Client: The target is the mRNA interferase ChpB from Devosia: MVRKQAPERGDIYHLDLRPSSGREQTGKHYVLILTSRDYNLTHLPYVAPITTVGNASRAGGTYVSLSGAGTSVTGIIQLDQVKAVDLLARNGSKTGESVPATLMDDVLARFSSIFE

The starting minibinder is: QKFPHYSLKEMVEPFLYIFAGASEANAKIRKNAIAFFKKQKREEVIKAVKEAMEKMKDNPDVQKLAEELLKELEQ

Structure prediction before any mutation:
């Protein structure tokens, strides 16, 4: 029996991203999976990038800190950068970590600011 | 920045796909998003919702949330 692997809501993945403007390091980056396993089995997951805490002072940015989440991955979850991503095309790999459910609730609440 | 100027389609899809099956803890968020969509161009939102439902026919949580939004839009 081969069980199909799919990202689950709250999972943290490591993937290669193309270089962007600014001082971001090229290569591997972390993302938070926002969409359910059932959706991700047949569609590209929506994800939020995770970046360093030094960007928290940006005006107009919507984010949630991973501080206190209990994960080894640290930083801020950028909720103004949510997009659908092909994890296979980006060499995505499961970190084995997930954010706690209570933090995931806060993430969804902060993402909802686009409906204002 | 990829999301600062979302079209209605680009707002409807993540709403439905990210919040489908969300817990009672997210009920207030769902109500706020529905209120937002009710302030937009009604026919455009309805079209986007129906297109998103068609893409996800086999996902009952997406169908349930989309039907809730449509009921609010179609009164």
């Amino acid at each position: 029996m081969v069980r199909k692997q799919a990202p689950e809501r709250g999972d943290i993945y490591h993937l290669d991203l193309r270089p962007s403007s600014g001082r971001e390091q090229t290569g591997k980056h972390y993302v938070l999976i926002l969409t359910s396993r059932d959706y991700n089995l047949t569609h590209l997951p929506y994800v939020a990038p995770i970046t360093t805490v030094g960007n928290a002072s940006r005006a107009g940015g919507t984010y949630v800190s991973l501080s206190g989440a209990g994960t080894s991955v640290t930083g801020i979850i950028q909720l103004d950068q949510v997009k659908a991503v092909d994890l296979l095309a980006r060499n995505g790999s499961k970190t084995g970590e997930s954010v706690p459910a209570t933090l995931m609730d806060d993430v969804l609440a902060r993402f909802s600011s686009i409906f204002e | 920045q990829k999301f600062p100027h979302y079209s209605l389609k680009e707002m409807v899809e993540p709403f439905l796909y990210i919040f489908a099956g969300a817990s009672e803890a997210n009920a207030k968020i769902r109500k706020n998003a529905i209120a937002f969509f009710k302030k937009q161009k009604r026919e455009e939102v309805i079209k986007a919702v129906k297109e998103a439902m068609e893409k996800m026919k086999d996902n009952p949580d997406v169908q349930k949330l989309a039907e809730e939004l449509l009921k609010e839009l179609e009164q």

Consultant: All the structures and binding outcomes here are predictions, with no measurements behind them.

Client: Ala33, in the binder's second helix, rests against target Phe115. How does Ala33Ile alter recognition of the target?

Consultant: Predicted recognition worsens. Ile33 makes no steady contact, and binder Ile29 loses target Ser112, although binder Tyr17 gains a backbone hydrogen bond to target Arg9. There is probably too little room for a branched side chain.

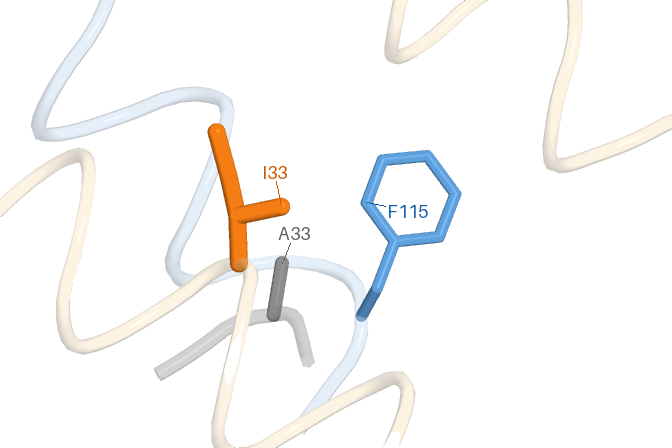
Ala33Ile beside target Phe115, with the old side chain gray, the new one orange and the target blue. Only one of the repeated predictions is pictured each time, with dashes for its possible hydrogen bonds; the description keeps to bonds found in a majority of the models.

Client: Ile29, in the same helix, lies against target Ala109 and Ser112. What's the verdict on Ile29Gln?

Consultant: Favourable: predicted binding improves, and this variant becomes the template for further changes. Gln29 keeps both contacts, and binder Ile18 gains target Leu108. A polar amide may suit the surface around the serine better.

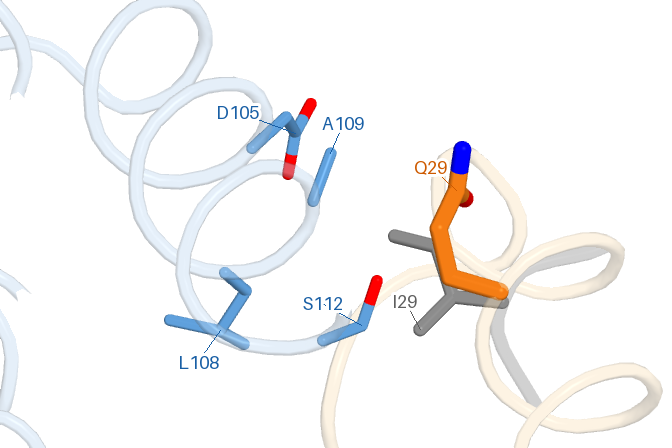
Ile29Gln with target Asp105, Leu108, Ala109 and Ser112.

Client: Lys55, in the binder's third helix, only grazes target His43. Does Lys55Glu confer improved recognition?

Consultant: Yes, modelled recognition improves, and the change joins the template. Glu55 lies against His43 and hydrogen-bonds to it, probably because a carboxylate is a good acceptor for the histidine ring.

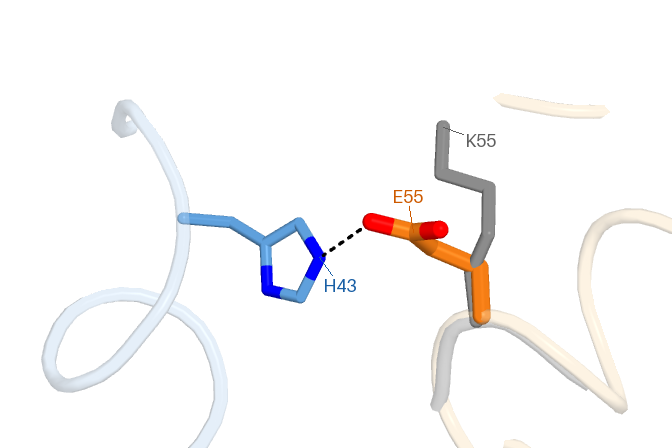
Lys55Glu with target His43.

Client: Met11, in the binder's first helix, touches target Phe115. Tell me what Met11Leu does to affinity.

Consultant: It leaves predicted affinity about the same, so the template keeps methionine. Leucine also reaches Phe115, suggesting that either hydrophobic side chain serves.

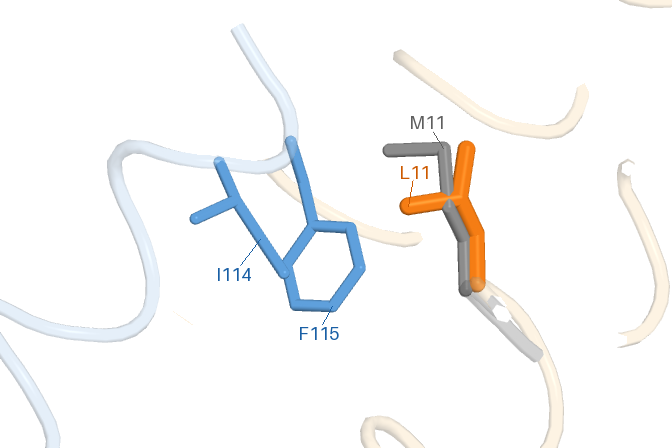
Met11Leu with target Ile114 and Phe115.

Client: Phe37, in the binder's second helix, also meets target Phe115. Is Phe37Leu likely to reinforce the interaction?

Consultant: No, it is predicted to undermine it. Leu37 has no lasting contact, though binder Phe36 picks up target Glu116. Leucine probably lacks the reach of the aromatic ring.

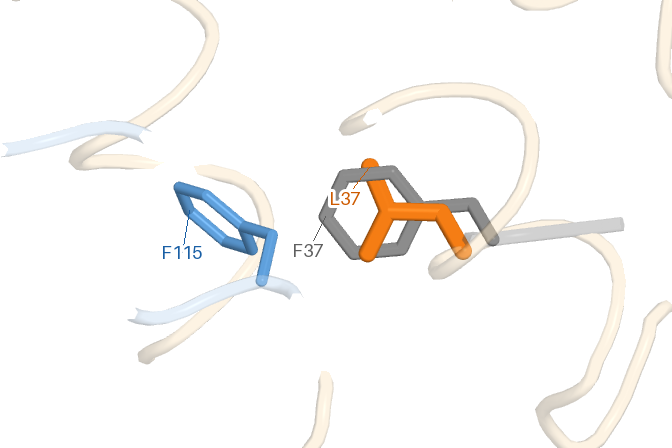
Phe37Leu with target Phe115.

Client: Phe19, in the binder's first helix, sits against target Leu108, Phe111 and Ser112. How does Phe19Trp alter recognition?

Consultant: Computed recognition worsens. Tryptophan keeps those partners and adds target Phe115, but binder Ile18 loses target Leu108. The larger ring may disturb its neighbour's fit.

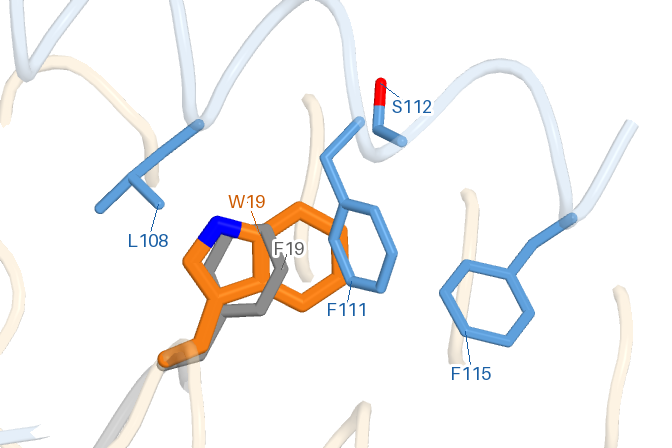
Phe19Trp with target Leu108, Phe111, Ser112 and Phe115.

Client: Binder Phe15, in the first helix, touches target Phe115. In the binder's loops, Asn26 contacts target Leu108 and hydrogen-bonds to the backbone of Asp105, while Asn59 skims target Ser36, Asp38 and Tyr39. What's the verdict on Phe15His/Asn26Leu/Asn59Arg?

Consultant: Unfavourable, with far weaker predicted binding. The binder cannot be placed reliably, so its new contacts are unknown. Losing a hydrophobic ring or a hydrogen-bonding amide could matter, but no single change can be blamed.

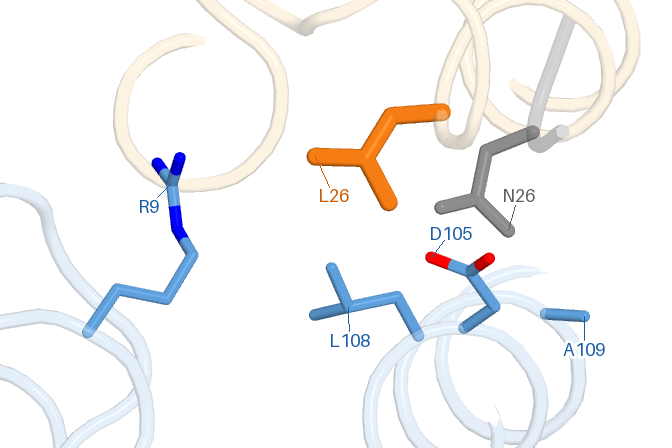
Asn26Leu with target Arg9, Asp105, Leu108 and Ala109.

Client: Ser23, in a binder loop, hydrogen-bonds to target Asp105. Does Ser23His improve recognition?

Consultant: No, predicted recognition worsens. Histidine still bonds to Asp105, so the contacts don't explain the loss.

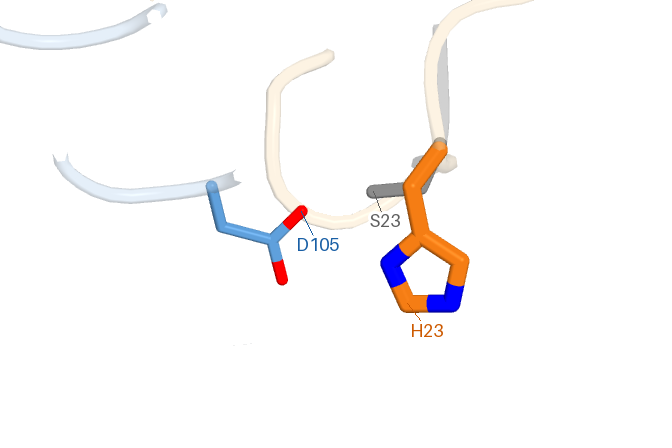
Ser23His with target Asp105.

Client: Tyr17, in the binder's first helix, leans on target Tyr39 and Tyr46. Tell me what Tyr17Trp does to affinity.

Consultant: It lowers predicted affinity sharply. Tryptophan retains both partners and even adds a hydrogen bond to Tyr39, so the contacts offer no clear cause. Its bulk may fit poorly against these tyrosines.

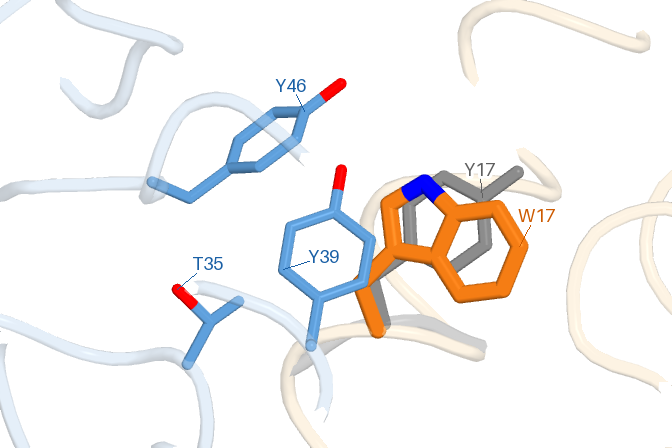
Tyr17Trp with target Thr35, Tyr39 and Tyr46.

Client: Next door, binder Ile18 nestles against target Leu34, Tyr46, Leu108 and Phe111, and its backbone hydrogen-bonds to target Arg9. Is Ile18Tyr likely to reinforce the interaction?

Consultant: No, it is expected to undermine it severely, and no trustworthy bound arrangement emerges. A long ring with a polar tip probably suits this largely hydrophobic patch poorly.

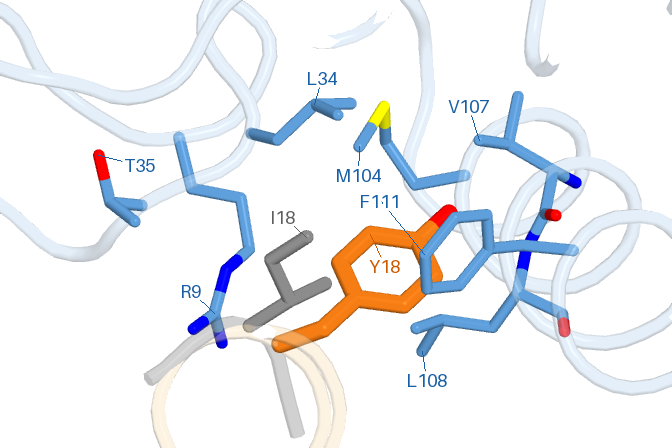
Ile18Tyr with target residues including Arg9, Leu34, Leu108 and Phe111.

Client: Phe3, in the binder's opening loop, touches target Ile114. How does Phe3Ile alter recognition?

Consultant: Predicted recognition is essentially unchanged, and the template keeps phenylalanine. Ile3 has no steady partner, which suggests that this contact contributes little here.

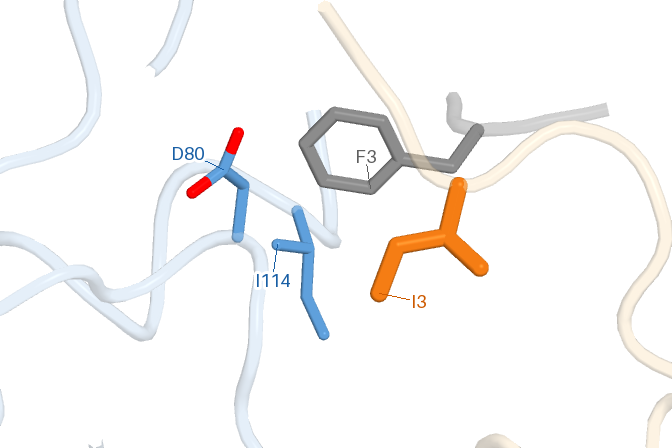
Phe3Ile with target Asp80 and Ile114.

Client: Binder loop residue Asn59 only brushes target Ser36, Asp38 and Tyr39. What's the verdict on Asn59Val?

Consultant: Favourable: computed binding improves, and Val59 enters the template. It settles against target Tyr39, binder Asp58 gains hydrogen bonds to target Thr42 and His43, and the backbone of binder Gly21 bonds to target Arg9. Binder Glu55 loses its hold on His43. Valine may seat the loop against the aromatic ring, letting Asp58 take over the histidine.

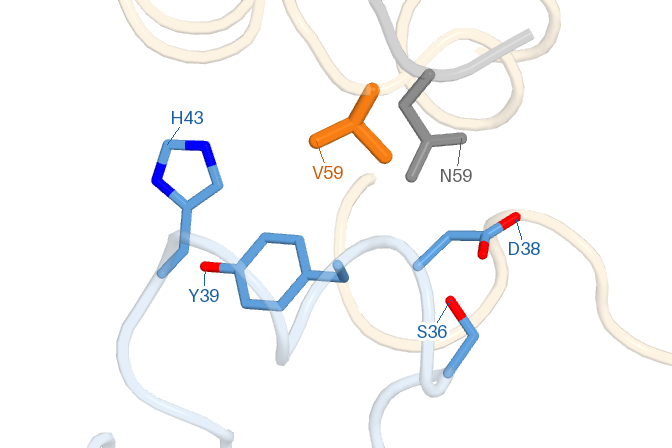
Asn59Val with target Ser36, Asp38, Tyr39 and His43.

Client: In the binder's first helix, Met11 touches target Phe115 and Pro14 touches target Phe111. Glu74, in its fourth helix, has no steady contact. Does Met11Leu/Pro14Met/Glu74Ser confer improved recognition?

Consultant: Yes, predicted recognition improves, and the template takes all three. Leu11 and Met14 keep the old contacts and add target Ile114 and Tyr46, respectively. Binder Phe3 gains target Leu79 and Asp80, and binder Tyr6 gains target Ile114. Met11Leu alone is neutral in the earlier template, so the longer reach of Met14 is a plausible cause, but no variant isolates it.

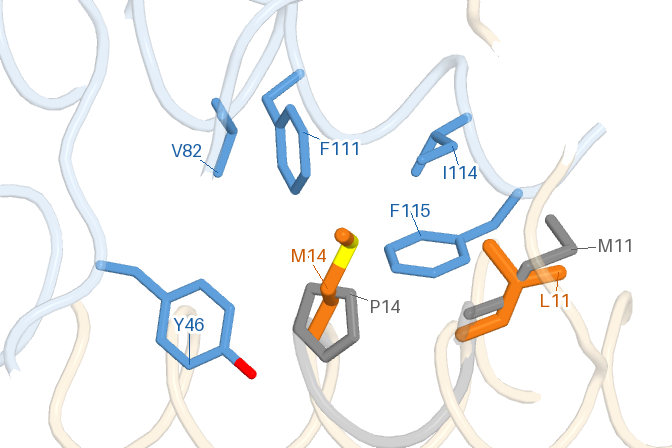
Pro14Met and Met11Leu with target Tyr46, Val82, Phe111, Ile114 and Phe115.

Client: Binder Met14 now contacts target Tyr46 and Phe111, binder Tyr17 meets target Tyr39 and Tyr46, and binder Val59 also touches Tyr39. Tell me what Met14Ser/Tyr17Met/Val59His does to affinity.

Consultant: It lowers modelled affinity greatly. Ser14 keeps only Phe111, Met17 keeps both tyrosines, and His59 trades Tyr39 for hydrogen bonds to target Thr42 and the Asp38 backbone. Binder Phe19, Gly21 and Asp58 lose target Phe115, Arg9 and Thr42, respectively. Poorer hydrophobic packing may be responsible, though the three changes cannot be separated.

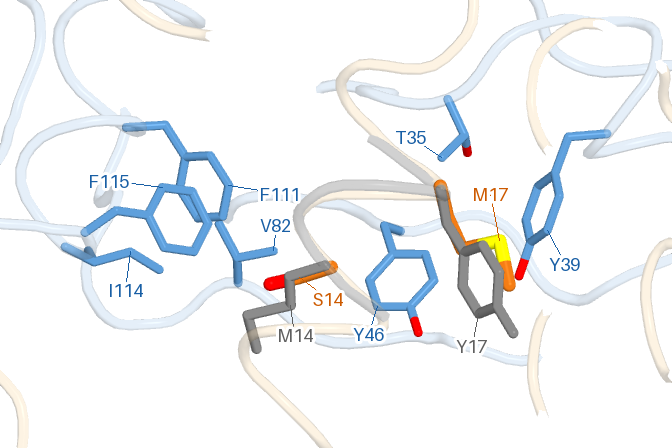
Tyr17Met and Met14Ser with target residues including Tyr39, Tyr46 and Phe111.

Client: In this template, binder Ile18 touches target Leu34, Tyr46 and Phe111, with its backbone bonded to Arg9. Is Ile18Tyr likely to reinforce the interaction here?

Consultant: No, the predicted interaction weakens. Tyr18 keeps Arg9, Tyr46 and Phe111 but exchanges target Leu34 for Val82. Binder Asp61 gains a hydrogen bond to target Ser36, while binder Tyr6 loses target Ile114. The ring apparently cannot sit where isoleucine does.

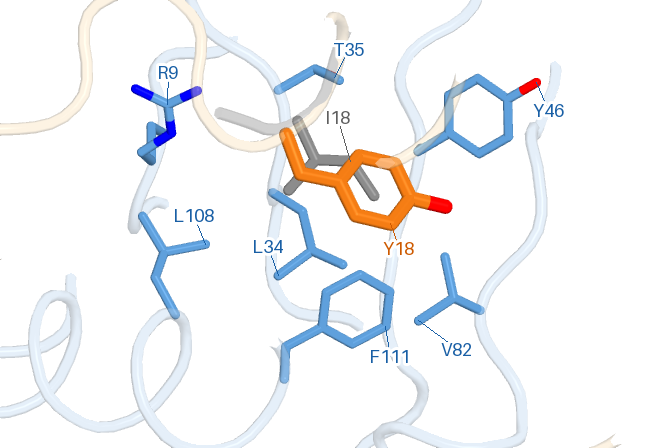
Ile18Tyr with target residues including Arg9, Leu34, Tyr46, Val82 and Phe111.

Client: Gln29, in the binder's second helix, rests on target Ala109 and Ser112. How does Gln29Glu alter recognition?

Consultant: Computed recognition is about the same, so glutamine stays. Glutamate keeps both contacts, suggesting that shape and polarity matter more here than charge.

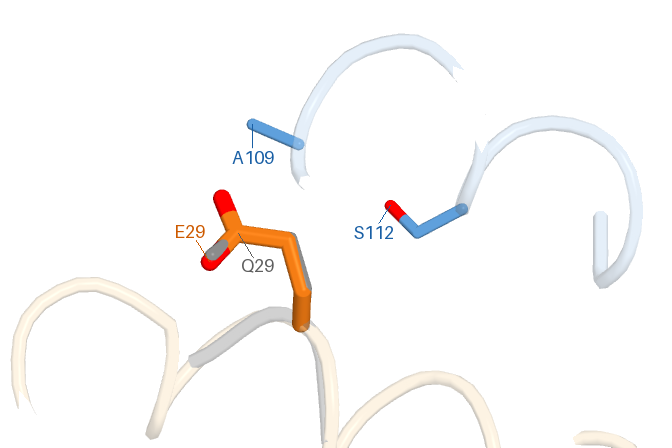
Gln29Glu with target Ala109 and Ser112.

Client: Ala20, in a binder loop, hydrogen-bonds through its backbone to target Arg9. What's the verdict on Ala20Val?

Consultant: Neutral. Predicted binding is much the same, and alanine stays. The bond persists, presumably because it needs no particular side chain, although binder Phe3 loses target Asp80.

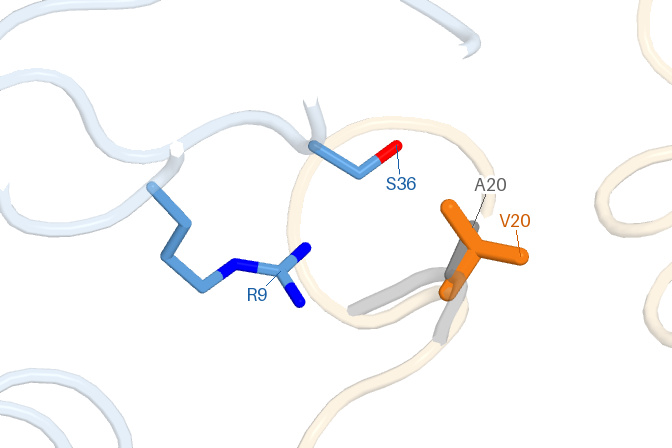
Ala20Val with target Arg9 and Ser36.

Client: Which design comes out best overall?

Consultant: The one carrying Met11Leu/Pro14Met/Ile29Gln/Lys55Glu/Asn59Val/Glu74Ser. It is predicted to bind far better than the starting design, with a confidently modelled interface. Its sequence is: QKFPHYSLKELVEMFLYIFAGASEANAKQRKNAIAFFKKQKREEVIKAVKEAMEEMKDVPDVQKLAEELLKELSQ

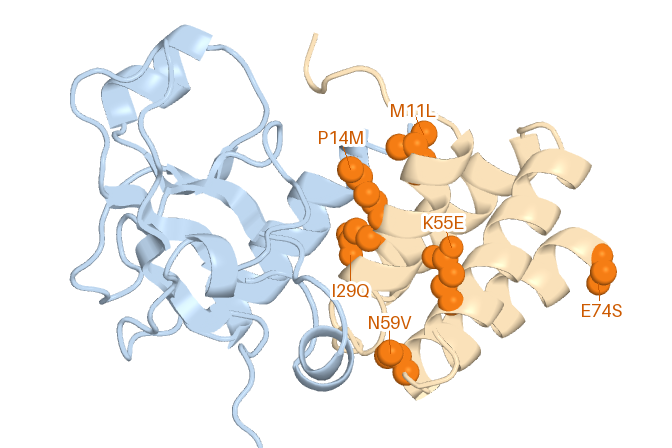
The final complex, with the target pale blue, the binder pale orange and side chains that differ from the start as orange spheres.

Client: What does this target want from a binder?

Consultant: The predictions favour closely fitted hydrophobic side chains over target Leu34, Tyr39, Tyr46, Leu108, Phe111, Ile114 and Phe115. The binder's first helix supplies most of them, with aliphatic Leu11, Met14 and Ile18 and aromatic Phe15, Tyr17 and Phe19. Its second helix meets target Phe115 with a small Ala33 and the rings of Phe36 and Phe37.

Around that core, they favour a polar glutamine or glutamate at binder position 29, a compact valine at 59 and an acidic side chain near target His43. Binder Ser23 and Asn26 hydrogen-bond to target Asp105, while the binder backbone at 18, 20 and 21 holds target Arg9. Binder positions 3, 11 and 20 tolerate the hydrophobic alternatives tried.

The predictions argue against larger side chains at binder positions 17, 18, 19, 23 and 33, and against a smaller one at 37. Extra contacts alone are a poor guide, since tryptophan at either 17 or 19 gains an interaction and still weakens predicted binding.